Substitutions in a nanobody against a Methylobacillus cyclic nucleotide-binding protein

The target was the cyclic nucleotide-binding protein of Methylobacillus sp. MM3.

Target sequence: MYGDLNKLGPAENYMDEIYEIIHQIRLFDDFGMDEIKVLCHYLRCYAAPRHYPLLKEGDRGDFMVLILTGSAEVRVNIPGLGNEKIAELLPGSTVGETSMIDGEPRFITCIATAPTDFAVLSRDSLNQILMQAPRLGNKLLLTLLQLLSARLREAYNPVQTAVV

Starting nanobody, numbered sequentially like the target: QVQLVETGGGLVQAGGSLRLSCVASGGTSSIKAMGWFRQAPGKERDFVAGIILGDGSTYYQDSVKGRFTISRDNAKNTVYLQMNSLKPEDTAVYYCKATKGELPFGERPGDVWGRGTLVTVSS

Backbone model:
Amino acid sequence: MYGDLNKLGPAENYMDEIYEIIHQIRLFDDFGMDEIKVLCHYLRCYAAPRHYPLLKEGDRGDFMVLILTGSAEVRVNIPGLGNEKIAELLPGSTVGETSMIDGEPRFITCIATAPTDFAVLSRDSLNQILMQAPRLGNKLLLTLLQLLSARLREAYNPVQTAVV
Amino acid sequence: QVQLVETGGGLVQAGGSLRLSCVASGGTSSIKAMGWFRQAPGKERDFVAGIILGDGSTYYQDSVKGRFTISRDNAKNTVYLQMNSLKPEDTAVYYCKATKGELPFGERPGDVWGRGTLVTVSS
């Protein structure tokens, strides 16, 4: 996993910064320092240069990404239009949670648009959280459900779904 | 209030070397990492090299690995960038950055920046 990137090591080394980043996003603002400390045990951090593909459409992947610093963009191939940007990701943004949960291939490509530090949560690590810290695991699952619910509502909005 | 001053820029022939210095002053005890970024004419400011002040771990953009070396002198609150085998593509304004975070690559609110020092590499 990301064998060609700078490995920043375990997320515990960056716990205070991760806490600040997570607390500035609406869906994660109720996580306390104790909960972040446990979560960081299950996270690994990496650094990617500008233009690095964090996720590639069609690849199998059982992990999600949390942007810590820098930025990324989400792109899809649209028949007739080519490769199109559909979203920008900033610190606190997540991506790849769908494939982590359901095991299906990535349906988007995510590319760093600046030098970017990010954290990775694997499906195996999520399963370990659910077993070893079930209150945190339940809270994390509810947060992911709220995120996916919000994205689903955006997809049903005629203005937002009226792409091409 | 942390302030950063870069020195050592100038004009150099391709293949030459320069050493940049960044002196930090003010409330420097809260700084956990420092680094160098550069901005070529018409381009975005981009990462060059970073160093974590606590353990000395260093990180480089791929295009400068093996040619540039970041180092520190904690007693002088100074970070250096030794630039060897310079190419015309290295022409840019070089900025020093300091952060309270230990994640050195990405930019974030609250980072402190110097004014920059111009490096011009002629062919």

None of these binders was made or assayed, and all structures and binding effects are computed predictions.

1. E102F and L103R were made together in the binder's CDR3. E102 had packed on target Y14, and L103 on target Y14, E17, L68, T69 and D117. The variant's predicted affinity was far lower than that of the starting design, which remained the running best. No reliable pose emerged. Arginine may have fitted poorly between Y14 and L68, but its effect could not be separated from the phenylalanine's.

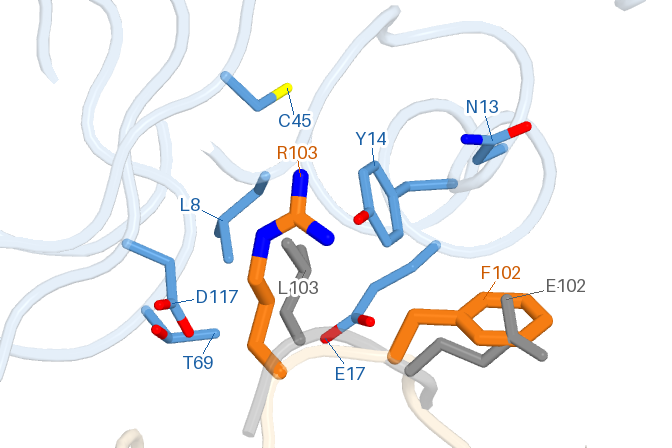
E102F and L103R on the earlier pose near target Y14, E17 and D117, with old side chains gray, new ones orange and target residues blue. Each close-up shows one of several predicted models, with close polar atoms joined by dashes; the text goes by what most predictions agree on, which may be fewer bonds.

2. F105S and E107N also changed CDR3. F105 had rested on target N6, A47 and P115, with a backbone hydrogen bond to D117, while E107 grazed T69 and G70. Given this pair, the binder was predicted to bind far worse. Its placement became uncertain, perhaps because serine could not cover the ring's packing surface, although E107N may have contributed.

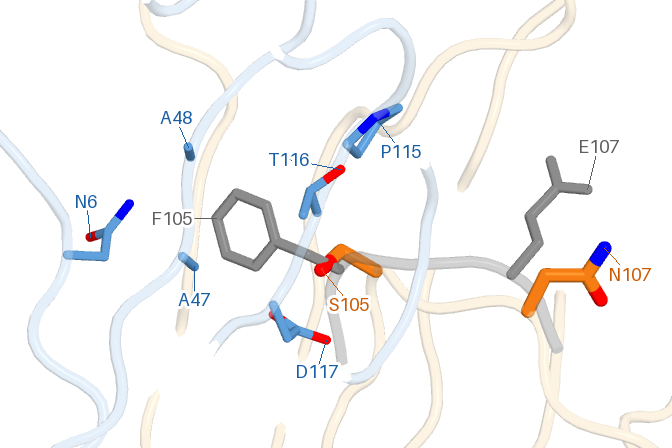
F105S and E107N on the earlier pose, near target N6, A47, P115 and D117.

3. G106R added a long, charged side chain to a CDR3 glycine whose backbone hydrogen-bonded to target T69 and D117. Relative to the running best, it was predicted to be strongly detrimental to binding. The model could not dock it confidently. With the backbone so close to the target's strands, there was probably no room for arginine.

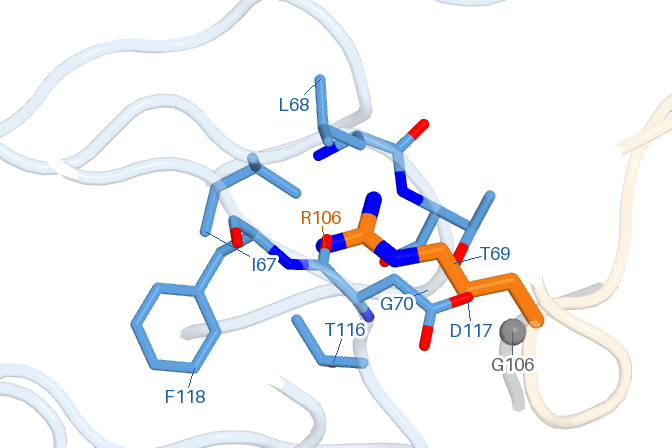
G106R on the earlier pose, near target L68, T69, G70 and D117.

4. G106H put a ring on the same glycine, bonded to target T69 and D117. After this substitution, predicted affinity was far lower. Again no dependable pose formed, suggesting that the site needed glycine's small size or backbone flexibility.

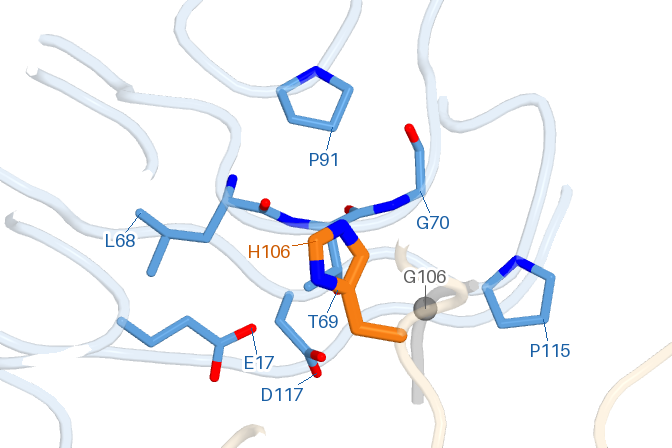
G106H on the earlier pose, near target T69, G70, P115 and D117.

5. F105H exchanged the binder ring lying on target N6, A47 and P115 for a smaller, polar one. The variant had higher predicted affinity and became the running best. H105 packed on target A47, A48, P115, T116 and D117 and hydrogen-bonded to D117. Elsewhere, binder R108 gained a salt bridge to target E20, and binder Y59 lost contact with target N6. Histidine probably suited this spot because it combined flat packing with a polar edge for the aspartate.

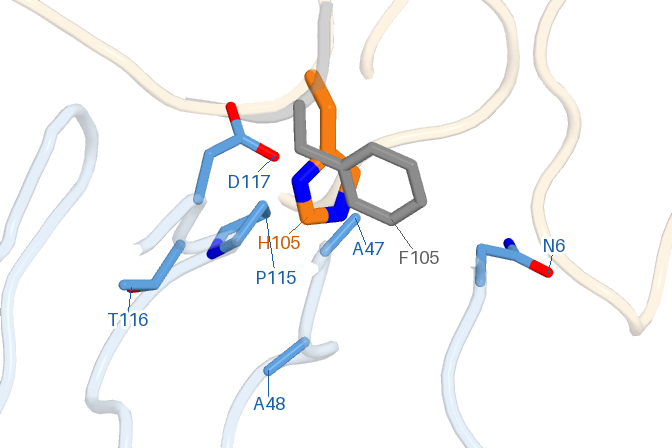
F105H beside target A47, A48, P115, T116 and D117.

6. Y59V in CDR2 was paired with E102L. Y59 had packed on target L8. E102 had packed on target Y14 and made a backbone hydrogen bond to E17, with its charge near acidic D16 and E17. With both substitutions, the binder was predicted to bind better, and both were carried forward. V59 made no lasting contact, L102 kept the packing and backbone bond, and binder L103 lost a backbone bond to target E17. Relief of charge repulsion may have helped, but this variant isolated neither substitution.

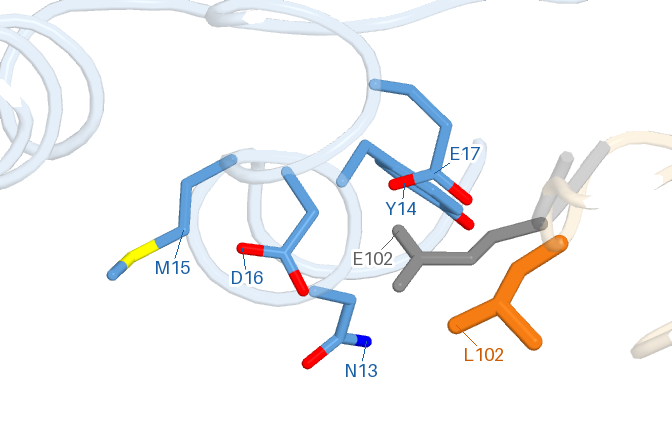
E102L beside target Y14, D16 and E17.

7. V59Y restored the CDR2 tyrosine in place of a valine that had no steady hold on the target. The reversion was predicted to be highly detrimental relative to the running best. No trustworthy pose remained, which the contacts did not explain. Valine evidently mattered alongside L102, so charge relief alone could not account for the preceding gain.

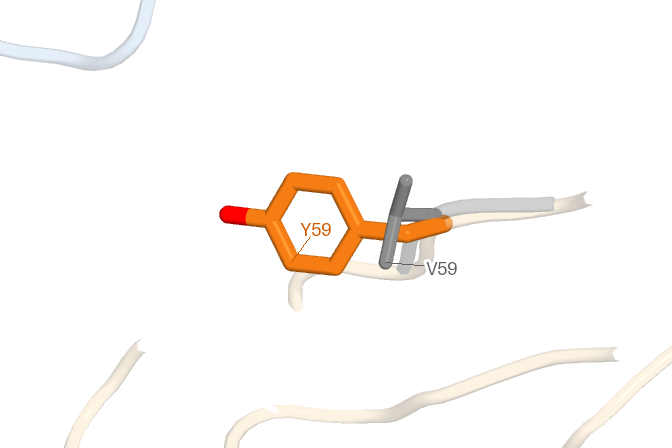
V59Y on the earlier pose, with no target residue near enough to be drawn.

8. L103N and G106M were combined. L103 had packed on target L8, Y14, L68, T69 and D117, and the G106 backbone had bonded to D117. After these substitutions, predicted affinity was far lower. The binder could not be placed with confidence. Crowding at 106 could have sufficed, and polar asparagine may also have weakened the packing at 103.

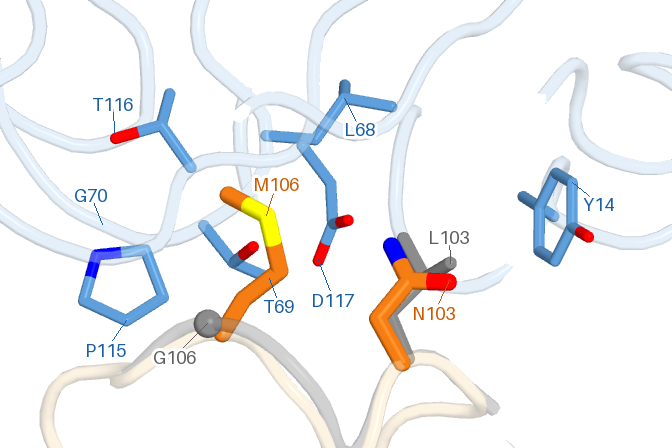
L103N and G106M on the earlier pose, near target Y14, L68, T69 and D117.

9. K32R in CDR1 accompanied L102I. K32 had formed a salt bridge with target D16, while L102 packed on target Y14 and bonded through its backbone to E17. The variant's modelled affinity was far below that of the running best. It gave no convincing pose, although both substitutions were conservative. Isoleucine's branching near the backbone or arginine's larger head may have disturbed the fit against the target helix.

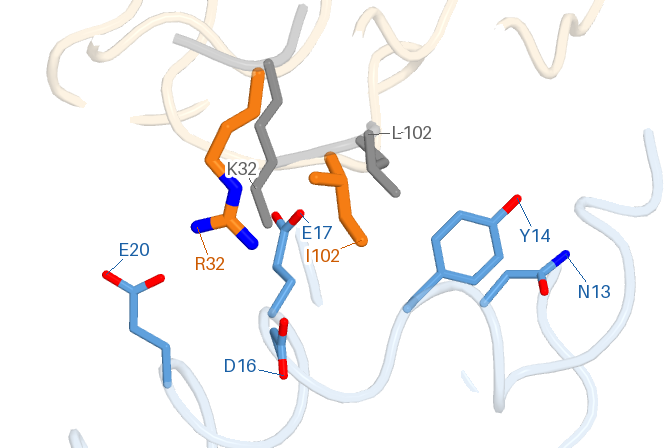
K32R and L102I near target Y14, D16, E17 and E20.

10. L102K placed a positive charge where leucine had packed on target Y14 and made the backbone bond to E17. Given lysine, the binder was predicted to bind better, and this became the running best. K102 kept both contacts and showed no new salt bridge. Its aliphatic stem could stand in for leucine, while its charge plausibly complemented D16 and E17 from a distance.

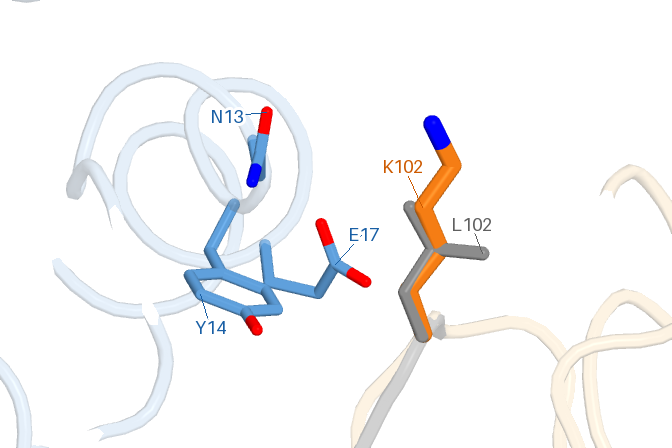
L102K beside target N13, Y14 and E17.

11. V59Y was combined with E107D. V59 had only brushed target N6, and E107 had shared a backbone-to-backbone hydrogen bond with target G70. Relative to the running best, the pair was predicted to be detrimental to binding. Y59 packed on target L8, and D107 kept the G70 bond. Binder H105 and G106 gained backbone bonds to target D117 and T69, respectively, but H105 lost its packing on P115 and T116. That loss may have outweighed the added contacts.

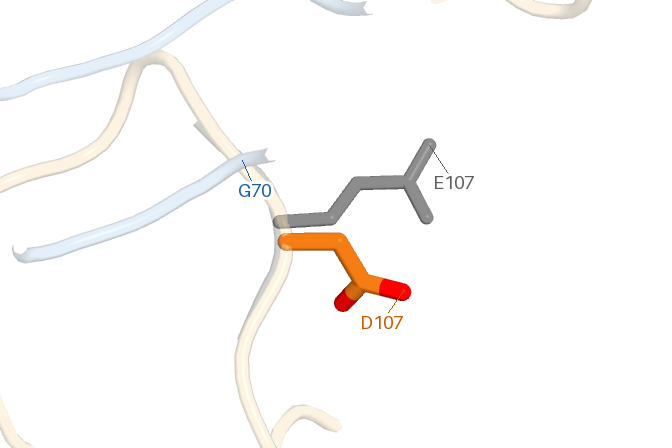
E107D beside target G70.

12. E107D alone shortened the acidic residue bonded to target G70. After this substitution, predicted affinity was about the same, and E107 was retained. The bond persisted, as expected for one made between backbones. This pointed to V59Y as the likely liability in the preceding pair.

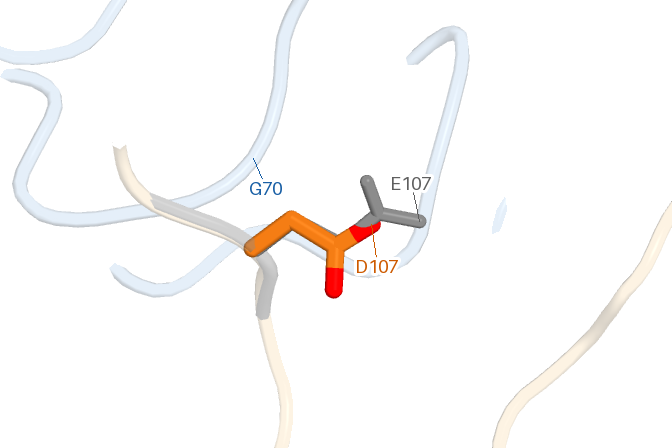
The single substitution E107D beside target G70.

13. G101I and L103V were made together in CDR3. G101 had lightly touched target E17, and L103 had packed on target Y14, L68, T69 and D117. The variant had far lower predicted affinity than the running best. No well-defined pose was found. Isoleucine may have constrained the loop, or valine may have been too short to fill the leucine's site.

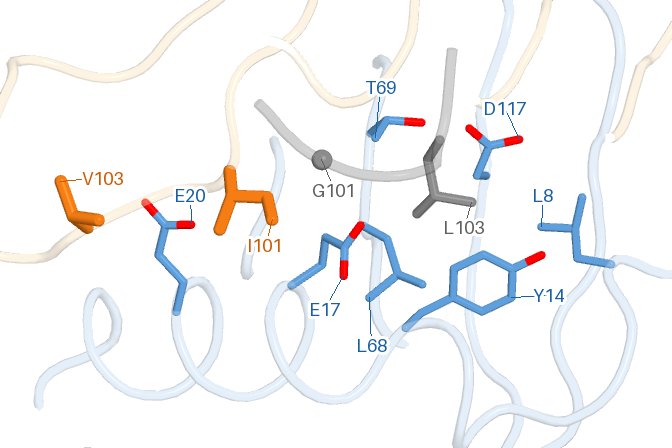
G101I and L103V on the earlier pose, near target Y14, E17, L68 and T69.

14. G106P replaced the glycine whose backbone bonded to target D117. Given proline, the binder was predicted to bind far worse. Its docking was unresolved. Proline adds bulk, restricts the backbone and lacks an amide hydrogen, consistent with this position needing a small, flexible residue.

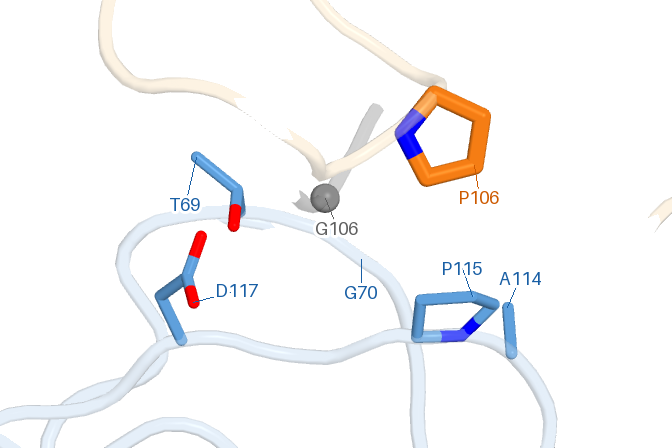
G106P on the earlier pose, near target T69, G70, P115 and D117.

15. R108Y removed a CDR3 arginine that had salt-bridged to target E20 and packed on T69. It was predicted to be strongly detrimental to binding relative to the running best. The pose shifted. Y108 and binder L103 each packed on and hydrogen-bonded to target E17, and binder P104 reached target L8. However, binder R45, F47 and H105 lost contacts with target R50, P115 and A47, respectively. The salt bridge had probably helped to orient the whole nanobody.

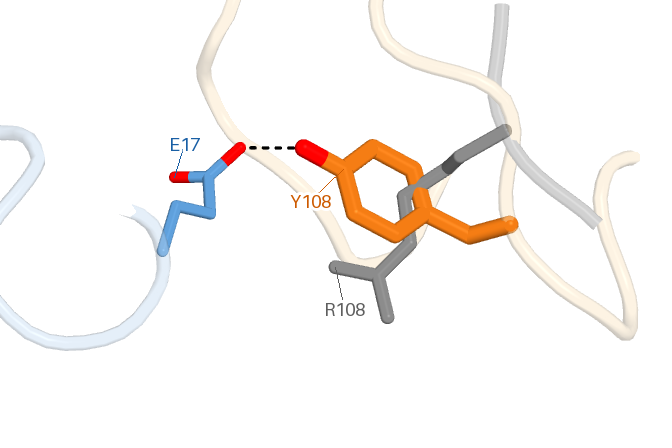
R108Y beside target E17, with the old binder laid onto the new pose.

16. K102Y and E107Y introduced two aromatic rings. K102 had packed on target Y14 with a backbone bond to E17, and E107 had bonded to the backbone of target G70. After these substitutions, predicted affinity was far lower, and neither was kept. No credible pose resulted. Lost positive charge at 102 or added bulk at either position could have been responsible.

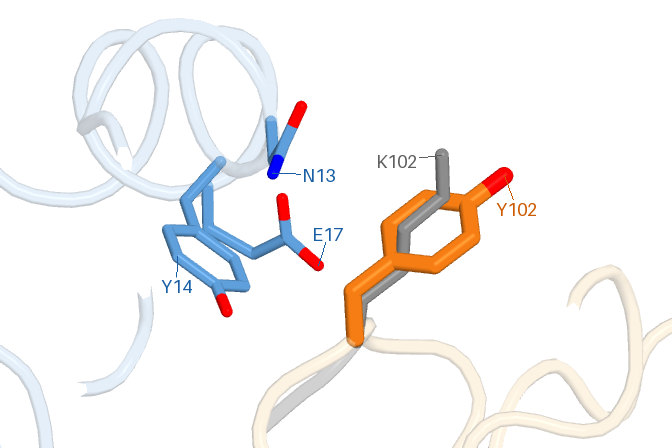
K102Y near target N13, Y14 and E17.

The best design overall was variant 10, which differed from the start by Y59V, E102K and F105H. It had a confidently modelled interface and was predicted to bind far better than the starting nanobody.

Final sequence: QVQLVETGGGLVQAGGSLRLSCVASGGTSSIKAMGWFRQAPGKERDFVAGIILGDGSTVYQDSVKGRFTISRDNAKNTVYLQMNSLKPEDTAVYYCKATKGKLPHGERPGDVWGRGTLVTVSS

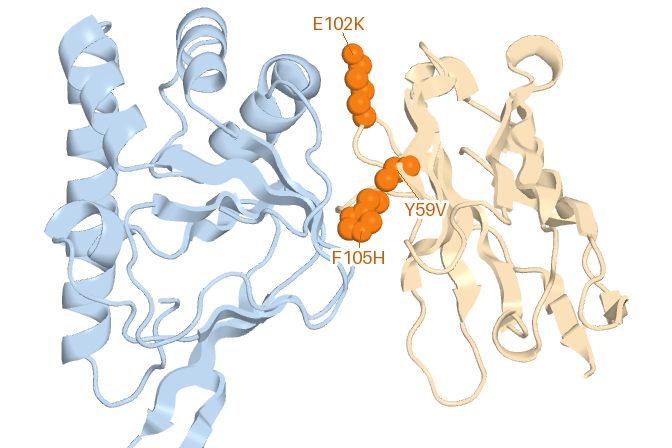
The final complex, with the target pale blue, the binder pale orange and the side chains that differ from the start as orange spheres.

Against this target, the predictions favored a CDR3 fitted closely to the strands, with positive side chains facing the acidic helix. On the strands, the preferred binder residues were H105, a polar ring that packed from target A47 to P115 and bonded to D117, and G106, which tolerated none of the replacements tried. Binder L103 supplied nonpolar packing on target Y14 and L68, though it was only ever changed in pairs. Position 107 held target G70 through its backbone and accepted either acidic residue.

Along the helix, the predictions favored binder K102 on target Y14 near E17 and binder R108 paired with target E20, with binder K32 bridging to target D16. The framework contacts, from binder E44 and R45 to target R50 and from binder F47 to target P115, were never varied. At binder position 59, valine was preferred to tyrosine despite making less contact. The predictions argued most clearly against any side chain tried at 106, against trading R108 for tyrosine and against restoring Y59. More tentatively, they disfavored acidic, aromatic or beta-branched residues at 102 and shorter or polar ones at 103.